The target is the heavy metal transport/detoxification protein from Pedosphaera parvula.

Target sequence: MLGTEDDMDKKNIANLSPEERLLETHVIEIDGMTCDSCVNIINDALQAVDGVKEVRVDRPNRRVHVTYDSSKTNIPALHDVLLDHGYRPTIFAEPAR

Starting nanobody, numbered sequentially: QVQLVESGGGLVQPGGSLRLSCVDSRSIISIATQNWYRQAPGKERELVAALLRTGRTMYADSVKGRFTISRDNAKNTVYLQMRDLKPEDTAVYYCNLLGAGGSSGIPWGQGTQVTVSS

Co-folded model of the target and the binder:
């Protein structure tokens, strides 16, 4: 279904699906991302959160890019998950605007 | 099912203070991230403050230093202490709880109106 431009006009931005309009991508900076296994742990922990759609861990820059449904979760809740696993986020994530 | 009731809003002059309360009447309080959001007329709802399960707090830049989120576990209540209020803080304020496993679709409450004008 994804990738078909002429399919399902009612799922374009004009159709006002609250869930589709609420997808956000934010970057979270994380202290303690110093090992190769950290990438998998962070990815798995964030992917387990209902509403998280994509996780892209950028270990060299100590960042994770998270795409999520803001009607189901938010950045503070994702910070809570990271802290539960021993990873300390360093800033409040900026909106993707 | 979880019901959240916001209160403590009102009309206040610029520079004034208010304390908002959010009571969790039922069920999912100890395993959630506590949040305050606000929505001004014609704008999207925005996150204002959060209290993490670990006790860490997070604030929007526009309210840092003026707003303080806190919790009283014995009363199942989350607070938002607002100081040095400005006209741009005028909005309906909502509280929200999010668990570590994600949302159960907890509906927004009616919120509490804060109006800052001279």
């Amino acid at each position: 279904m994804l990738g078909t431009e002429d399919d399902m006009d009612k799922k374009n931005i004009a159709n006002l699906s609250p869930e589709e309009r609420l997808l956000e991508t934010h970057v979270i900076e994380i202290d303690g991302m110093t090992c190769d296994s950290c990438v998998n742990i962070i990815n798995d922990a964030l992917q387990a959160v209902d509403g998280v759609k994509e996780v892209r861990v950028d270990r060299p820059n100590r960042r994770v890019h998270v795409t999520y449904d803001s009607s189901k979760t938010n950045i503070p809740a994702l910070h809570d998950v990271l802290l539960d696993h021993g990873y300390r986020p360093t800033i409040f994530a900026e909106p993707a605007r | 099912q979880v019901q959240l009731v916001e209160s403590g809003g009102g009309l206040v002059q610029p520079g004034g203070s208010l304390r908002l309360s959010c009571v969790d009447s039922r069920s999912i309080i100890s395993i959630a991230t506590q949040n305050w959001y606000r929505q001004a007329p014609g704008k999207e709802r925005e996150l204002v403050a959060a209290l993490l399960r670990t006790g860490r707090t997070m604030y929007a830049d526009s309210v840092k230093g003026r707003f303080t989120i806190s919790r009283d576990n014995a009363k199942n209540t989350v607070y938002l202490q607002m100081r040095d209020l400005k006209p741009e803080d005028t909005a309906v304020y909502y509280c929200n709880l999010l668990g570590a496993g994600g949302s159960s679709g907890i509906p927004w409450g009616q919120g509490t109106q804060v109006t800052v004008s001279s």

Every structure, gain and loss described here was computed rather than measured.

The first variant, M58F+G101Y, was predicted to destabilize the complex severely. In the starting nanobody, Met58 of CDR2 lay against the target's Pro76, His79 and Phe92, while Gly101 of CDR3 made a backbone hydrogen bond to the target's Asp50. The variant had no reliable binding pose. Either rigid aromatic ring may have been hard to accommodate, and the starting design remained the baseline.

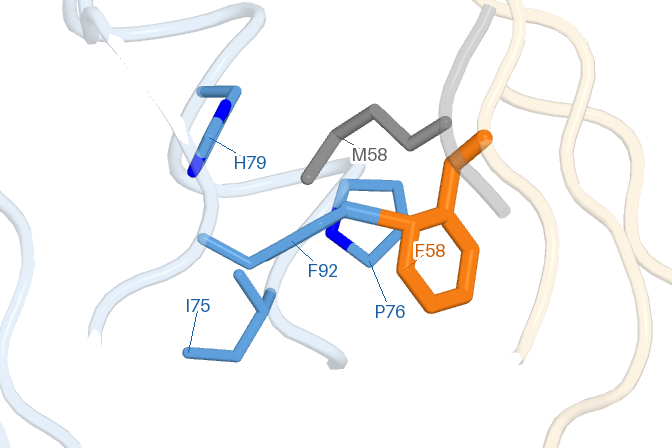
M58F beside the target's Pro76, His79 and Phe92, with the old side chain gray, the new one orange and target residues blue. These views use one predicted model apiece and draw its polar contacts as dashes; the text follows the consensus of the predictions, so the two can differ.

With M58E+G101R+G105K, predicted affinity fell sharply. These mutations placed charges at the same two positions and at CDR3's Gly105, which had no consistent contact. Again no credible pose emerged. Both variants had replaced Gly101, suggesting that the loop needed a small or flexible residue there, although neither tested this alone.

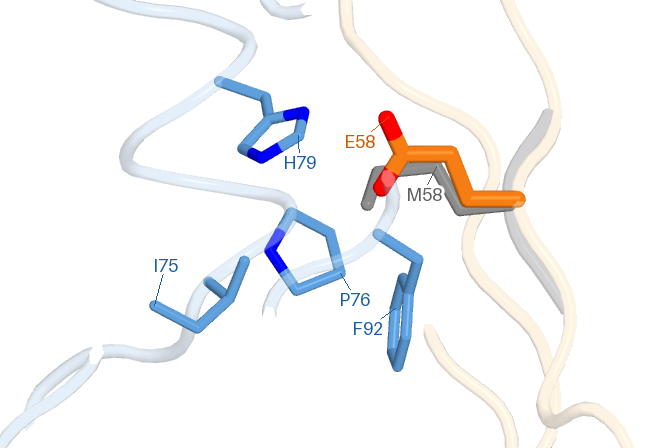
M58E, overlaid on the baseline pose, near the target's Pro76, His79 and Phe92.

A100V+G102S+G105K improved predicted binding and became the baseline. The contacts of these CDR3 residues offered little explanation. Val100 lost alanine's faint contacts with the target's Val49 and Val81, Ser102 only grazed the target's Asp50, and Lys105 brushed its Ser71 and Lys72. Replacing two glycines may have stiffened the loop, but no single mutation could be credited.

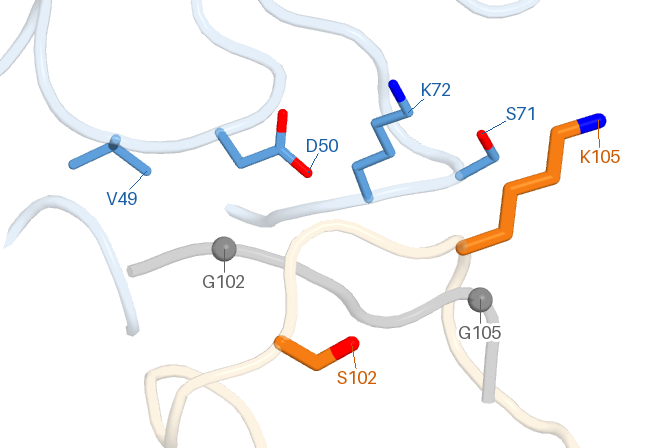
G105K and G102S with the target's Val49, Asp50, Ser71 and Lys72.

R53L+K105E+I106F greatly reduced predicted binding and left no dependable pose. Arg53 in CDR2 had formed salt bridges with the target's Asp80 and Asp84, which leucine cannot do. Ile106 in CDR3 had rested on the target's Ser71 and Lys72, with a backbone hydrogen bond to Ser71. Losing the salt bridges was a plausible cause, though the bulkier Phe106 and the charge reversal at 105 could also have contributed.

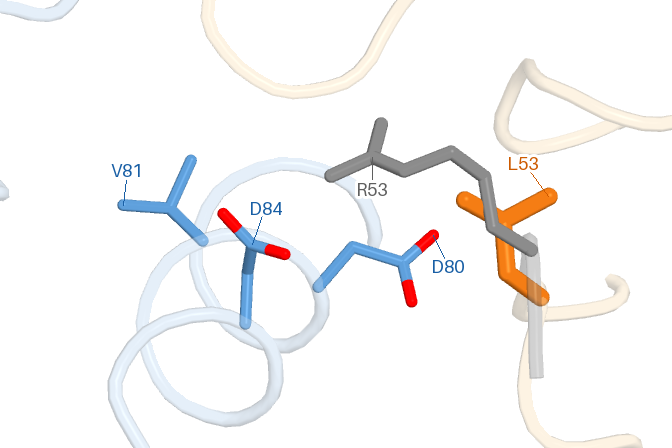
R53L facing the target's Asp80, Val81 and Asp84.

Predicted affinity fell for R56L+M58L+K105P. Arg56 in CDR2 had hydrogen-bonded to the backbone of the target's Pro89, despite lying near its like-charged Arg88, whereas Leu56 made no lasting contact. Leu58 still met the target's Pro76 and Phe92 but not His79, and Pro105 touched as lightly as lysine had. The lost CDR2 contacts probably outweighed any relief from charge repulsion.

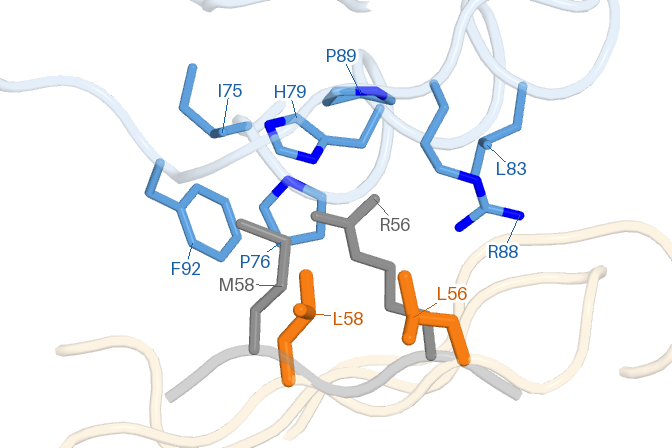
M58L and R56L among the target's Pro76, His79, Arg88, Pro89 and Phe92.

M58E+S104G was predicted to stabilize the complex, and both mutations entered the baseline. Glu58 gave up methionine's packing on the target's Pro76 and Phe92, but stayed against His79 and gained a hydrogen bond to it. A carboxylate suits histidine because the imidazole ring can donate such a bond. In CDR3, Gly104 formed a backbone hydrogen bond with the target's Asp50, which serine had only skimmed. Either bond could explain the gain, and M58E had evidently not been harmful in every setting.

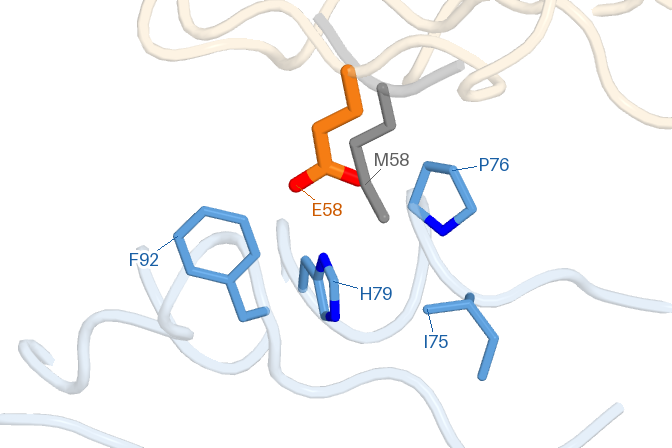
M58E next to the target's Pro76, His79 and Phe92.

For A32S+T54S+R56E, predicted binding dropped steeply, and no trustworthy pose was found. Ala32 in CDR1 had made only slight contact with the target's Asp80. The CDR2 residues had done more: Thr54 leaned on the target's Leu83, and Arg56 both packed against Pro89 and bonded to its backbone. Those two mutations were therefore the likelier culprits.

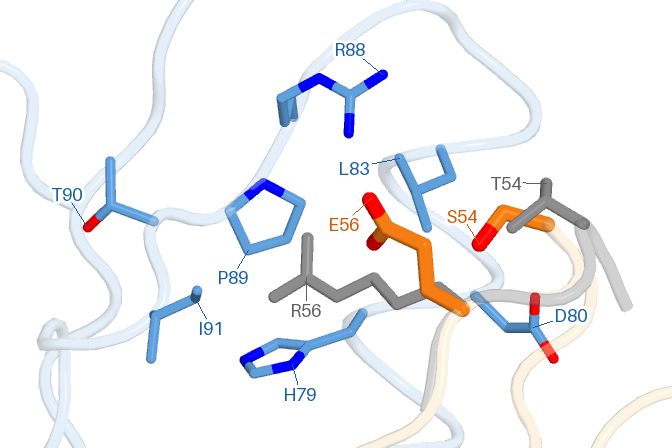
R56E and T54S, overlaid on the baseline pose, near the target's Leu83, Arg88 and Pro89.

T54S alone was predicted to destabilize the complex strongly, with no convincing pose. Serine keeps threonine's hydroxyl but lacks its methyl group. That group may have supplied the nonpolar contact with the target's Leu83 or helped hold CDR2 in shape. A substitution that looks conservative can still carry a large predicted cost.

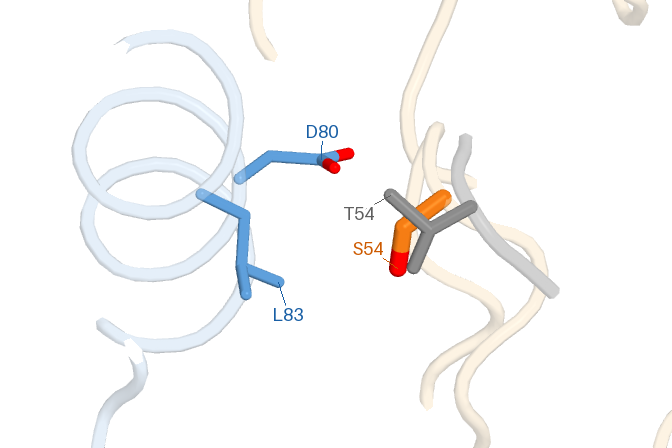
T54S, overlaid on the baseline pose, beside the target's Asp80 and Leu83.

S30G+T54S+R56E also brought a large fall in predicted affinity and could not be placed reliably. Ser30 in CDR1 had no regular contact with the target. Making it glycine did not compensate for altering the CDR2 residues that had met the target's Leu83 and Pro89.

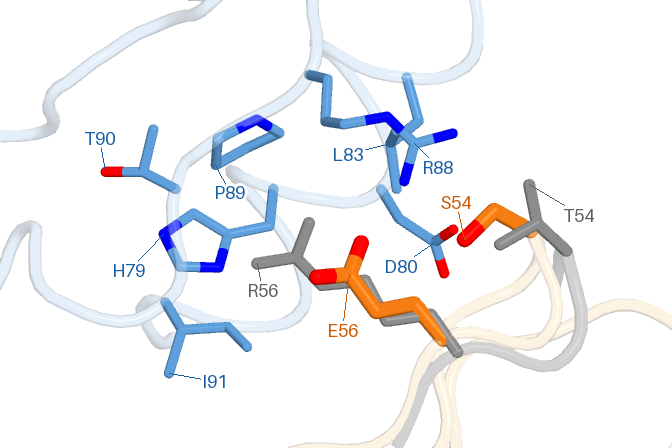
R56E and T54S, overlaid on the baseline pose, with the target's Leu83, Arg88 and Pro89.

Predicted binding was much reduced by T33R+L98I+S103Y, which yielded no clear pose. Thr33 in CDR1 had fitted against the target's Pro76 and Ala77 while hydrogen-bonding to Asp80. In CDR3, Leu98 had covered the target's Thr73, Asn74 and Ala77, and Ser103 had lightly touched its Asp50. Arginine can pair with aspartate but may have been too long for threonine's place. Isoleucine's different branching and tyrosine's bulk were also possible causes.

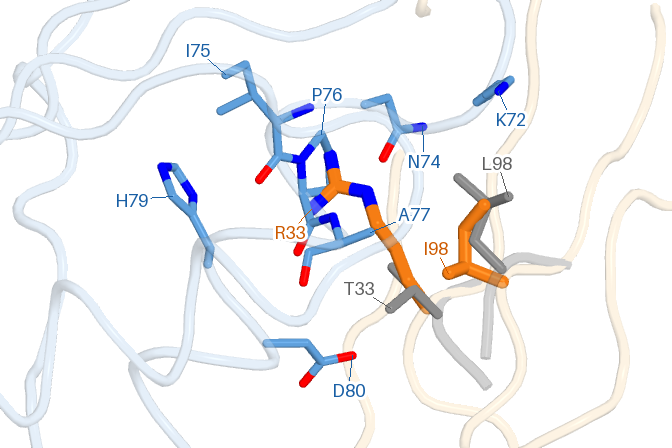
L98I and T33R, overlaid on the baseline pose, near the target's Asn74, Pro76, Ala77 and Asp80.

T54S+G99V lowered predicted affinity greatly, again without a reliable pose. Gly99 in CDR3 had made no persistent contact. Because trimming Thr54 beside the target's Leu83 had already been so costly alone, this variant revealed little about valine at 99.

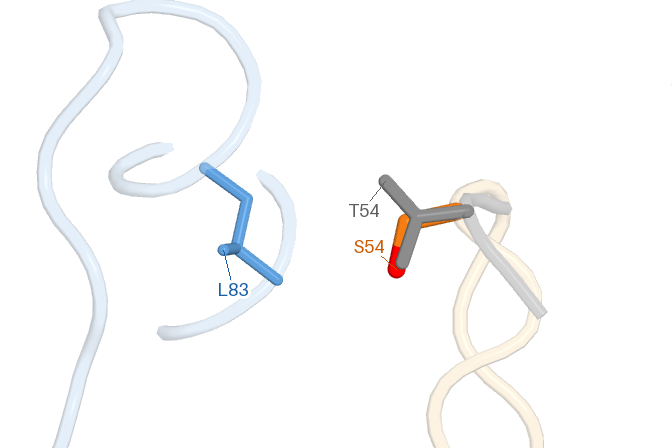
T54S, overlaid on the baseline pose, next to the target's Leu83.

R56E by itself was predicted to destabilize the complex severely and gave no credible pose. Glutamate might seem a natural partner for the target's nearby Arg88. However, it is shorter than arginine and cannot donate a hydrogen bond to the backbone carbonyl of the target's Pro89. As with leucine at this position, the result suggested that arginine's reach and bonding mattered more than the neighboring charge.

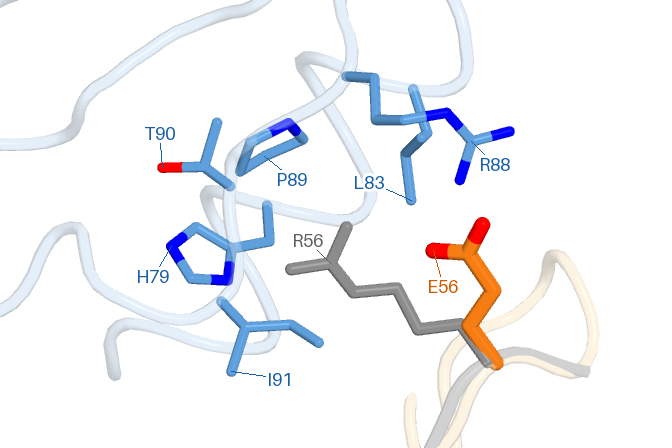
R56E, overlaid on the baseline pose, near the target's Arg88, Pro89 and Ile91.

With E58H+L98S+G104Q, predicted binding was greatly reduced and the pose shifted. His58 rested on the target's Pro76 instead of bonding to His79. Ser98 only skimmed the target's Thr73, Asn74 and Ala77, which leucine had covered, and Gln104 lost the bond to its Asp50. Elsewhere, the nanobody's Leu52 left the target's His79 and its Arg56 left Pro89, while its Leu47 gained contact with the target's Asn74. Weakening several anchors together apparently let the nanobody slide.

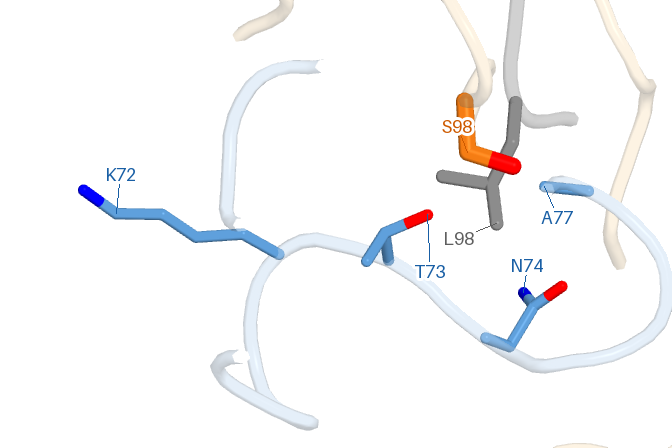
L98S with the target's Lys72, Thr73, Asn74 and Ala77.

The single mutation L52K caused a steep fall in predicted affinity, leaving no dependable pose. Leu52 in CDR2 had nestled against the target's helical Pro76, His79 and Asp80. Lysine could in principle pair with that aspartate, but it probably lost leucine's close fit and brought a charge into a site where shedding water was costly.

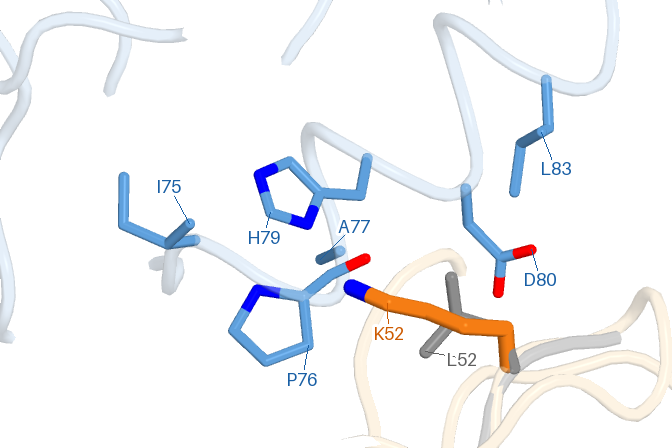
L52K, overlaid on the baseline pose, among the target's Pro76, His79 and Asp80.

V100F+G104L was predicted to destabilize the complex substantially. Phe100 gained packing on the target's Asp80 and Val81, where valine had only brushed Asp84. However, Leu104 lost the backbone bond to the target's Asp50, and the nanobody's Ile106 lost both its bond to the target's Ser71 and its packing on Ser71 and Lys72. New contact in one place seemed to come at the expense of the rest of CDR3, though either mutation could have moved the loop.

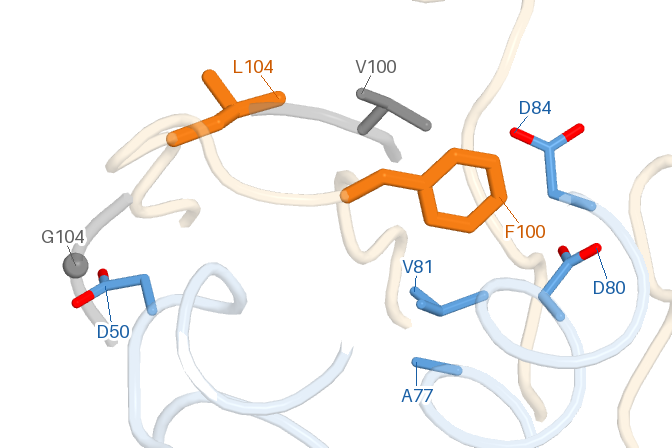
V100F and G104L near the target's Asp50, Asp80, Val81 and Asp84.

Predicted affinity rose with Q34N, which joined the baseline. Neither glutamine nor asparagine at this CDR1 position made consistent contact with the target, so the contacts did not explain the gain. The shorter side chain may have helped indirectly by adjusting its neighbors in the nanobody, Thr33 and Asn35, which both hydrogen-bonded to the target.

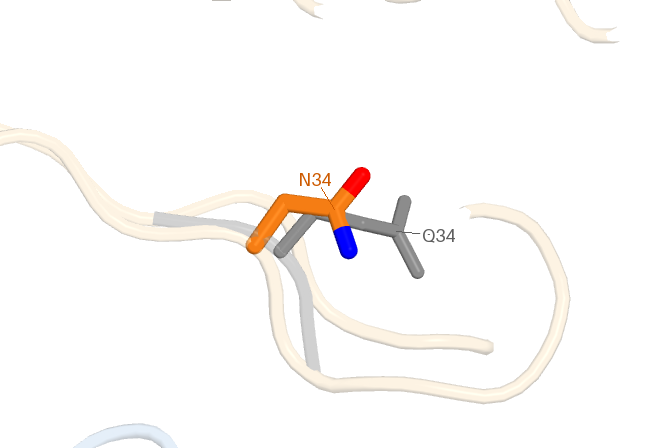
Q34N, with no target residue close enough to be drawn.

On this baseline, R56E again reduced predicted binding drastically and produced no trustworthy pose. Arg56 had still been bonded to and packed against the target's Pro89, with Arg88 close by. The prospect of a salt bridge to that target arginine once more seemed a poor exchange for the existing contacts.

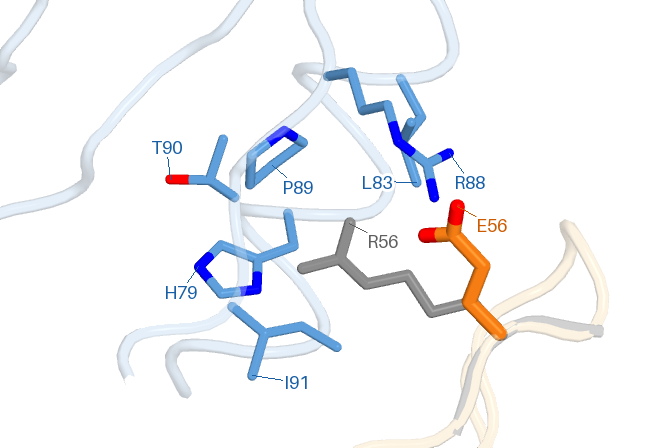
R56E, overlaid on the baseline pose, beside the target's Arg88 and Pro89.

T54S+R56E likewise made predicted affinity fall sharply, with no clear pose. Thr54 had only light contact with the target's Asp80 and Leu83 in this baseline, while Arg56 still held its Pro89. Each mutation had been very costly alone, and combining them rescued neither.

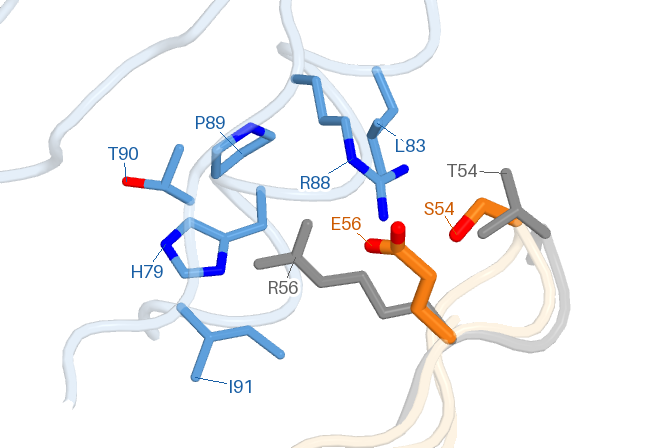
R56E and T54S, overlaid on the baseline pose, near the target's Leu83, Arg88 and Pro89.

The best design overall carried Q34N+M58E+A100V+G102S+S104G+G105K. Its predicted binding was far better than that of the starting nanobody, although the modelled interface was only moderately certain.

Final sequence: QVQLVESGGGLVQPGGSLRLSCVDSRSIISIATNNWYRQAPGKERELVAALLRTGRTEYADSVKGRFTISRDNAKNTVYLQMRDLKPEDTAVYYCNLLGVGSSGKIPWGQGTQVTVSS

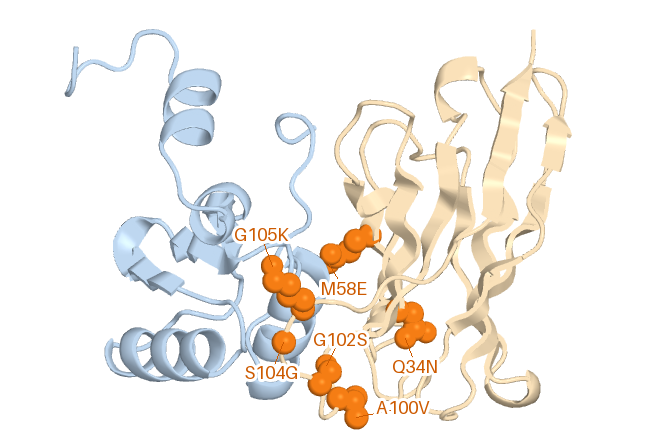
The final complex, with the target pale blue, the nanobody pale orange and the side chains that differ from the start as orange spheres.

The predictions favored a binder that fitted closely around the target's helix from Pro76 to Asp84. Compact nonpolar side chains, the nanobody's Leu47, Ala50 and Leu52, covered the target's Pro76, and its Leu98 covered the target's Thr73, Asn74 and Ala77. Polar partners surrounded this packing. The nanobody's Asn35 and Tyr37 bonded to the target's Asn74, its Thr33 to Asp80 and its Glu58 to His79, while its Arg53 supplied positive charge to the target's Asp80 and Asp84.

At the edges, the predictions favored threonine at nanobody position 54, near the target's Leu83, and arginine at 56, reaching the target's Pro89 backbone. They also favored a CDR3 able to make backbone hydrogen bonds, from Gly104 to the target's Asp50 and from Ile106 to its Ser71, and asparagine at nanobody position 34 for reasons that remained unclear.

The clearest changes to avoid were L52K, T54S and R56E, each predicted to be very costly alone. Large side chains at nanobody positions 101 and 104 were also suspect, though tested only in combinations. Overall, the predictions favored preserving close fit and existing hydrogen bonds over adding bulk or matching a nearby charge.